# Design review: a minibinder against the bacterial toxin higB-1

Target sequence, toxin higB-1: MIQSFADKDSRAFFEGKRVRRLERVAGPLVRKLTQLDEADELRDLASVPGNRLERLHTGEYSIRVNQQMRIVFRWTDEGPSHVKVEDYH

Starting binder sequence: QKLKYGLLTFEDGKPKLHLLEKDEVEKYRKIEAKVATPILLVIAPDGKLYYLEPDSKPDELQEDEDPIDAAAAVALVRDSARAWARYLARRAQ

Nothing here has been measured; the structures and outcomes are all computed predictions.

## Round 1: K16V and P67E

The binder mutations K16V and P67E are likely, relative to the starting design, beneficial for predicted binding. Position 16, on strand 2, has no lasting target contact with either side chain, and the new loop residue E67 only grazes target P49. Nearby, however, binder E63 and D66 gain salt bridges with target R52. Removing the rigid proline may let this acidic loop settle around the arginine, although neither mutation is tested alone. Both are carried forward into the parent, the best design so far.

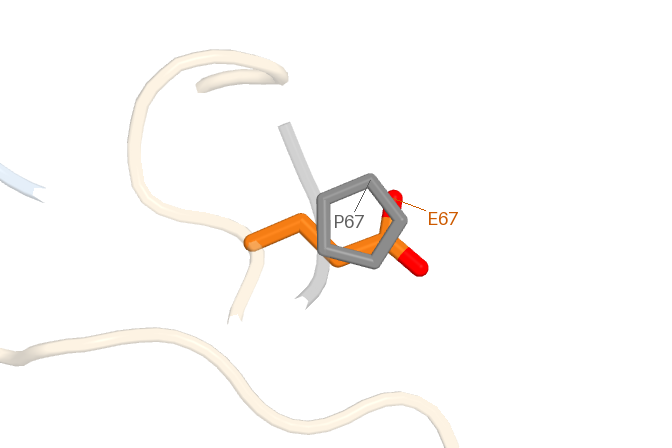
P67E, with the old side chain in gray and the new one in orange; target residues, blue in the close-ups, are too distant to appear here. Here and below, any dashes link polar atoms that lie close in one sampled model; only those that persist from model to model count as bonds in the text.

## Round 2: D66Y and Y87F

In terms of modelled binding, D66Y with Y87F is neither a gain nor a loss. Binder Y66 replaces the aspartate's salt bridge to target R52 with a hydrogen bond and also rests against target G50, which may be an even trade. On helix 2, F87 keeps the tyrosine's contacts with target F13, G16 and V30, suggesting that the hydroxyl adds little here. The parent is unchanged.

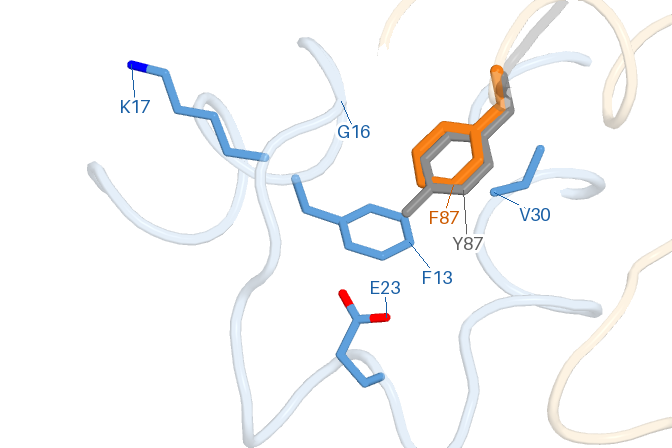
Y87F beside target F13, G16, K17, E23 and V30.

## Round 3: E65W and S80K

With E65W and S80K, the predicted association seems to deteriorate sharply. In the parent, loop residue E65 lies against target R52, and S80 on helix 2 against target R31. The variant cannot be placed reliably, so its contacts are unknown. A long, positive lysine could crowd and repel R31, but the bulky tryptophan may also contribute. Both mutations are dropped.

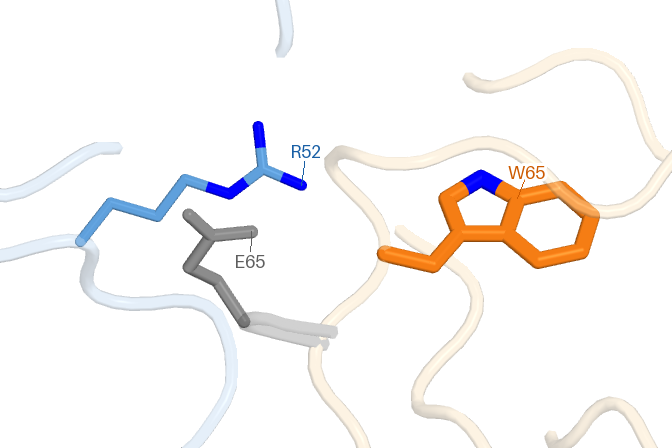
E65W near target R52, with the variant laid onto the parent's pose.

## Round 4: E60Y and Y87H

E60Y and Y87H leave the computed interaction essentially undisturbed. Binder loop position 60 only brushes target Q67, as either glutamate or tyrosine. H87 loses contact with target G16 but still meets target F13 and V30, so a smaller, more polar ring appears sufficient for this hydrophobic patch. The parent stays as it is.

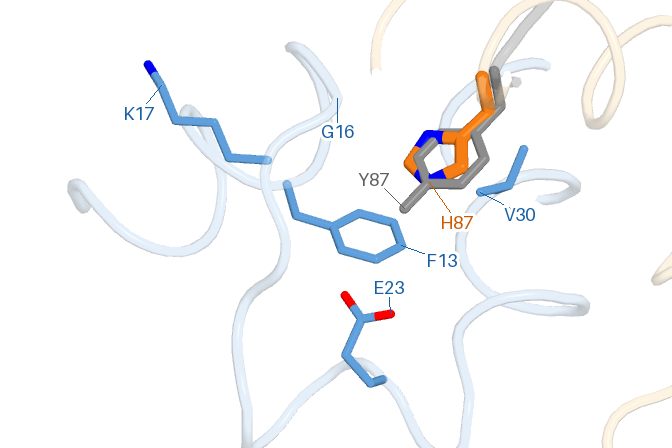
Y87H with target F13, G16, K17, E23 and V30.

## Round 5: E65S and A83K

E65S and A83K are predicted to be highly detrimental to binding. The parent's E65 contacts target R52, while A83 on helix 2 sits against T34 on a target helix. No trustworthy pose emerges for the variant. Lysine may not fit where alanine lets the helices approach closely, though its effect cannot be separated from that of shortening residue 65. Neither mutation is kept.

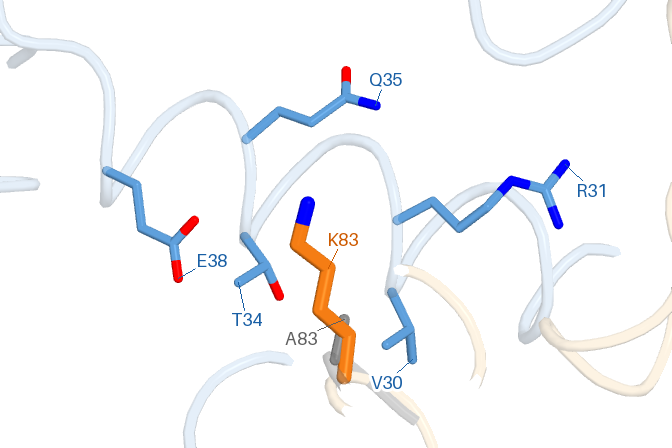
A83K among target V30, R31, T34, Q35 and E38.

## Round 6: R29K and P38F

In terms of predicted binding, R29K with P38F is an improvement over the parent. Position 29 on helix 1 makes no persistent target contact before or after, while loop residue F38 comes just within reach of target R31, which the proline does not steadily touch.

The clearer changes lie elsewhere. Binder S80 gains a hydrogen bond to target R31, and binder D55 a salt bridge with target R64. Binder A36 gives up its backbone hydrogen bond to R31, and binder R82 its salt bridge with target E38. The benefit may therefore come from an indirect adjustment of the interface. Both mutations enter the parent.

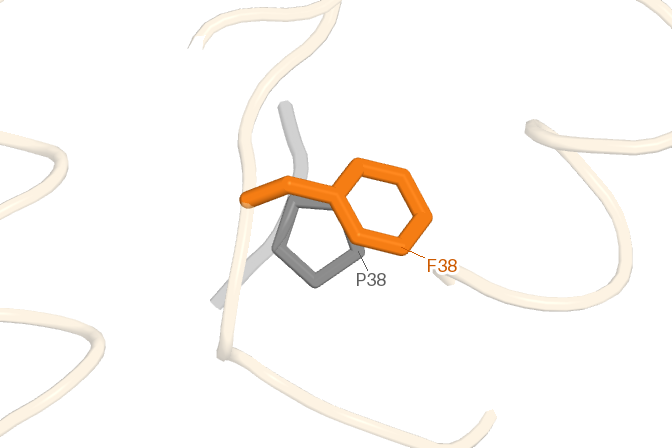
P38F, with no target residue near enough to be drawn.

## Round 7: P54Y, I68V and Y87S

With P54Y, I68V and Y87S, the modelled association seems to deteriorate severely. In the parent, loop residues P54 and I68 rest on target P28 and P49, respectively, and Y87 covers target F13, G16 and V30. The variant has no dependable pose. Serine lacks the ring shared by the tolerated F87 and H87, which is one plausible cause, but added bulk at 54 or shorter reach at 68 could matter too. All three are discarded.

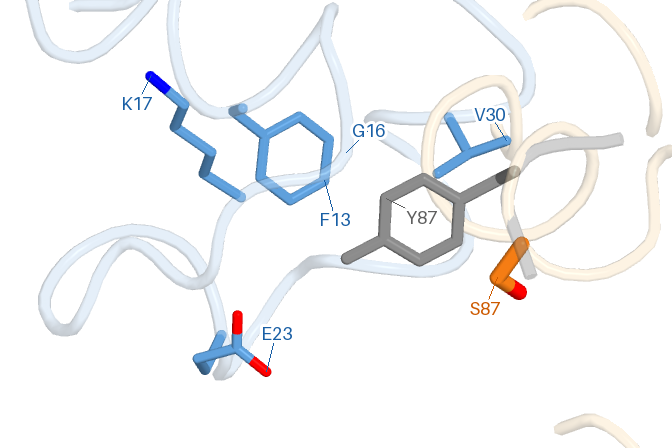
Y87S superimposed on the parent's pose, with target F13, G16, K17, E23 and V30.

## Round 8: V35P and S80T

Due to V35P and S80T, the predicted interaction is badly undermined. P35, in the loop after helix 1, loses the valine's faint contact with target G27. Binder A33 loses its backbone hydrogen bonds with target A26 and G27, and binder A36 also leaves G27. Instead, binder E32 pairs with the G27 backbone and A33 meets target R24, as if the proline had shifted the helix end.

Meanwhile, T80 still touches target R31 but lacks the serine's hydrogen bond, perhaps because its extra methyl group fits poorly. Either change could be responsible, and neither is retained.

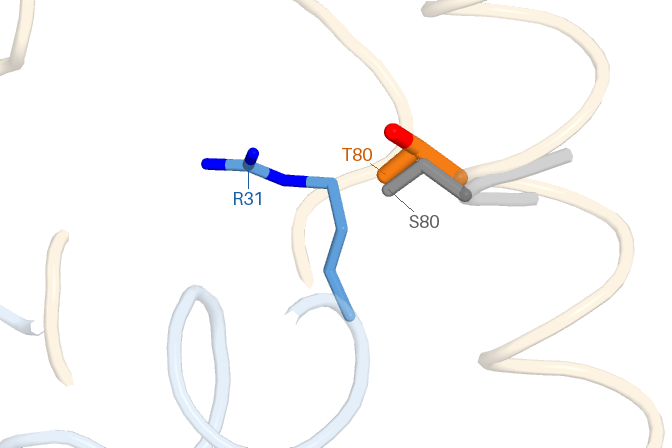
S80T next to target R31.

## Round 9: E65Q and R91S

E65Q and R91S are likely detrimental to predicted binding. Neutral Q65 loses the glutamate's packing and salt bridge with target R52. Binder E63 also lets go of R52, although binder D66 picks up contacts with target P49 and G50.

On helix 2, S91 hydrogen-bonds to the backbone of target G16 but gives up the arginine's packing against target G16 and R18 and its salt bridge with target E23. Removing the like charge near R18 apparently does not offset the combined losses. The parent stands.

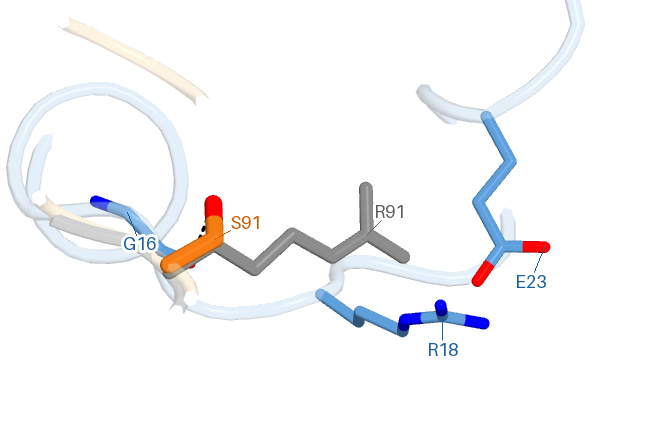
R91S with target G16, R18 and E23.

## Round 10: E53L and E65K

For computed binding, E53L with E65K is neither a gain nor a loss. Loop residue L53 trades a salt bridge with target R64 and contact with target G50 for packing against target R64 and N66. K65 loses the salt bridge to target R52 but stays against it and forms a backbone hydrogen bond with G50.

Binder F38 and P54 gain backbone hydrogen bonds with target R31 and Q67, respectively, while binder D55 releases R64 and Q67. New packing and backbone bonds may compensate for the lost charge pairs. Neither mutation is carried forward.

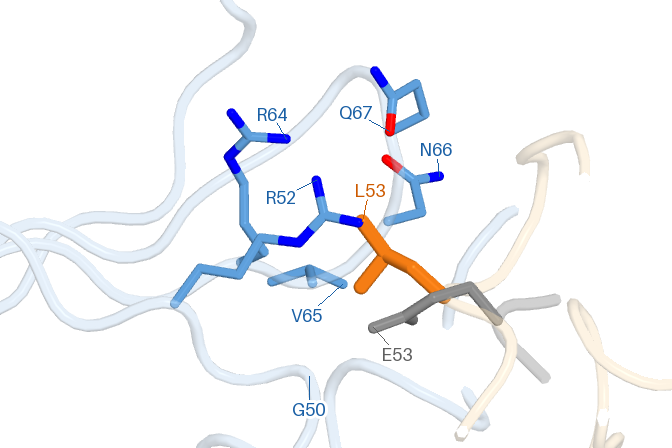
E53L amid target G50, R52, R64, V65, N66 and Q67.

## Round 11: K34T and D55F

With K34T and D55F, the predicted association seems to weaken. T34 on helix 1 skims target E23, R24, A26 and G27 just as lysine does. Loop residue F55 lies against target V25 and N66, but loses the aspartate's salt bridge with target R64 and hydrogen bond to the target Q67 backbone.

Binder E53 switches its salt bridge from R64 to target K32, binder Y51 leaves target G50, and binder E63 loses its pairing with target R52. These changes suggest that phenylalanine disrupts a polar network, though it is not tested alone. The parent is kept.

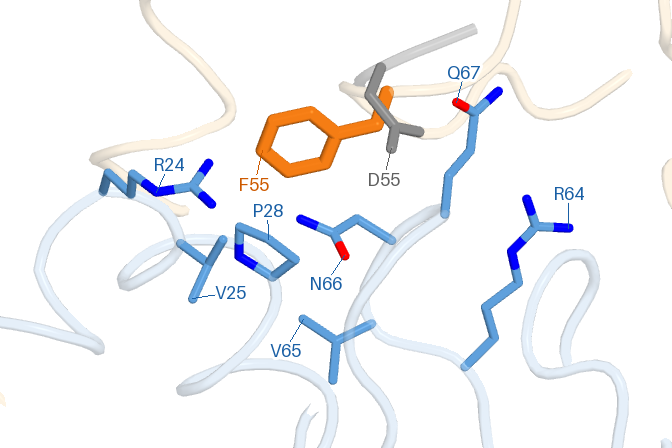
D55F with nearby target residues, including V25, R64, N66 and Q67.

## Round 12: V77L and S80Q

Due to V77L and S80Q, both on helix 2, the modelled interaction is greatly undermined. The contacts do not explain this. Position 77 stays off the target, Q80 keeps both packing and hydrogen bonding with target R31, and binder R82 regains its salt bridge with target E38. As in rounds 3 and 8, a larger residue at 80 accompanies a large decline, so space there may be limited. The pair is dropped.

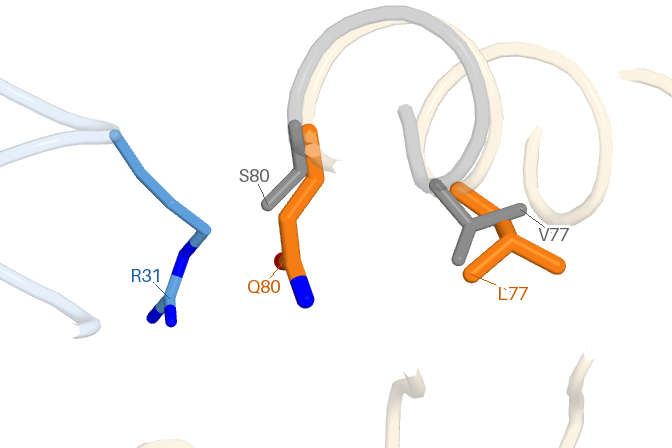
S80Q and V77L with target R31.

## Round 13: A33L, K34L and E60D

A33L, K34L and E60D are expected to be beneficial for binding relative to the parent. L33 preserves the backbone hydrogen bonds with target A26 and G27. L34 turns the lysine's glancing contacts into packing against target R24, plausibly because leucine can lie along the arginine's aliphatic stem without charge repulsion. Position 60 has no stable target contact before or after.

Binder Y87 leaves target G16 and hydrogen-bonds to target E23. The backbones of binder P54 and D55 gain hydrogen bonds to target R64 and Q67, respectively, while the D55 side chain loses its bonds to those residues. No mutation can be credited alone, and all three join the parent.

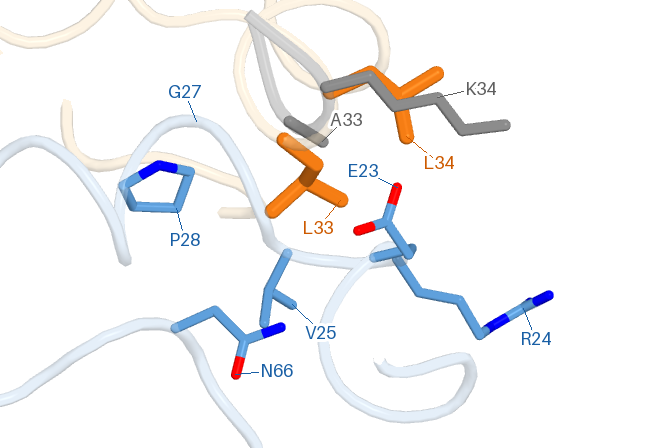
A33L and K34L beside target E23, R24, V25, G27, P28 and N66.

## Round 14: E67I and R86F

In terms of predicted binding, E67I with R86F is about level with the parent. I67, like the glutamate, only grazes target P49. On helix 2, F86 loses the arginine's salt bridge with target E38, but binder R82, a turn away, takes up that pairing and may cover the loss. The parent does not change.

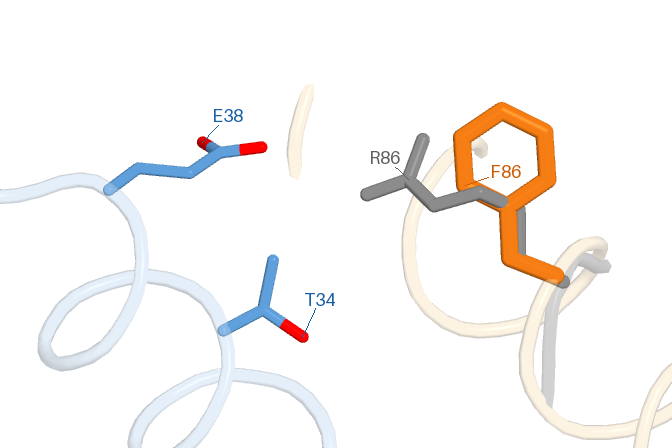
R86F near target T34 and E38.

## Round 15: L34K, D66R and S80T

With L34K, D66R and S80T, the computed association seems to deteriorate steeply. Restoring K34 removes the packing against target R24. R66 puts a positive charge where aspartate paired with target R52, and now merely brushes target P49. T80 again lacks the hydrogen bond to target R31.

Binder D55 recovers its side-chain bonds to target R64 and Q67, but binder Y51 and E53 lose contacts. Each mutation removes an interaction, so the blame cannot be apportioned. None is kept.

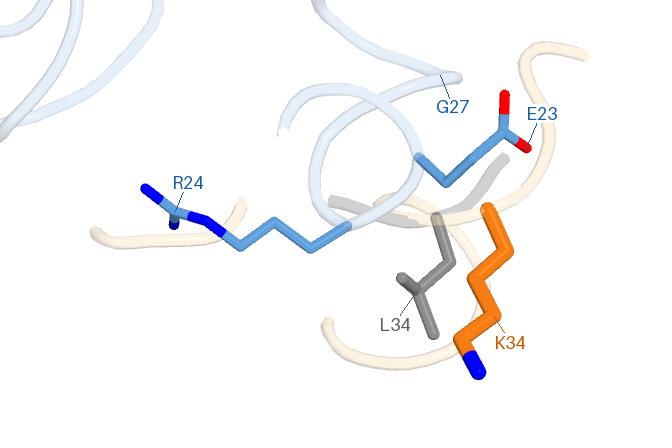
L34K with target E23, R24 and G27.

## Round 16: Y51I and A83L

Due to Y51I and A83L, the predicted interaction is strongly undermined. On strand 4, Y51 spans target P49 and G50 while hydrogen-bonding to target R31; isoleucine, shorter and without a hydroxyl, keeps only P49. Binder E32 and S80 also lose their bonds to R31, and binder E53 its salt bridge with target R52.

L83 still meets target T34, but its bulk may push the helices apart, as proposed for K83. Either mutation could loosen the network around R31, and both are discarded.

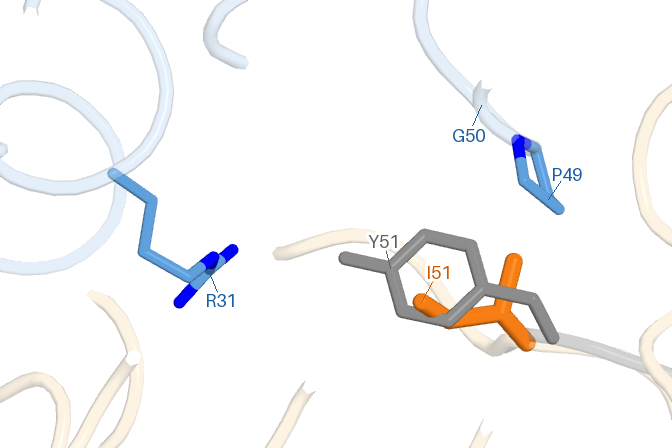
Y51I with target R31, P49 and G50.

## The final design

The best design overall comes from round 13 and carries K16V, R29K, A33L, K34L, P38F, E60D and P67E. It is predicted to bind far better than the starting design, and its interface is modelled with confidence.

Final binder sequence: QKLKYGLLTFEDGKPVLHLLEKDEVEKYKKIELLVATFILLVIAPDGKLYYLEPDSKPDDLQEDEDEIDAAAAVALVRDSARAWARYLARRAQ

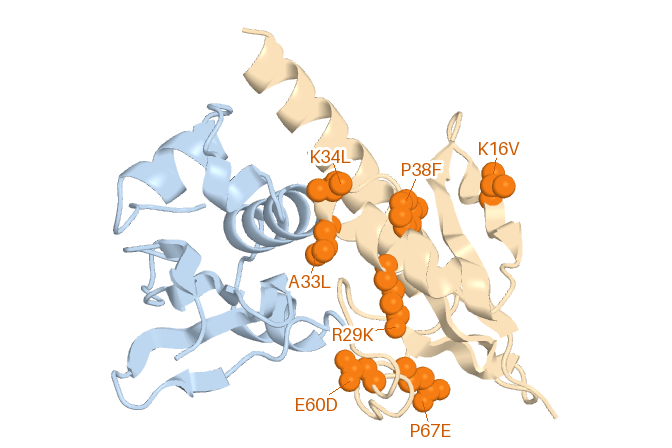
The final complex, with the target in pale blue, the binder in pale orange and side chains that differ from the start as orange spheres.

## What this target wants from a binder

The predictions favor surrounding target R31 with binder E32, Y51 and S80, which supply a negative charge, a hydrogen-bonding ring and a small hydroxyl side chain. They also favor a small residue at binder position 83, opposite target T34. Every variant that enlarges 80 or 83 fares far worse, although always alongside other mutations.

On helix 1, the favored arrangement pairs the backbone of binder residue 33 with target A26 and G27 and sets a leucine at 34 against target R24. Binder position 87 appears to need a ring against target F13 and V30, with tyrosine, phenylalanine and histidine all tolerated.

Toward target R52, R64, N66 and Q67, the best design presents the acidic loop residues E53, D55, E65 and D66, while its R91 pairs with target E23. Individual salt bridges seem exchangeable when other contacts replace them.

Besides added bulk at binder positions 80 and 83, the predictions argue against proline at 35, phenylalanine at 55, serine at 87 or 91, and loss of the tyrosine at 51. Each of these cautions is inferred from mutations made in combination.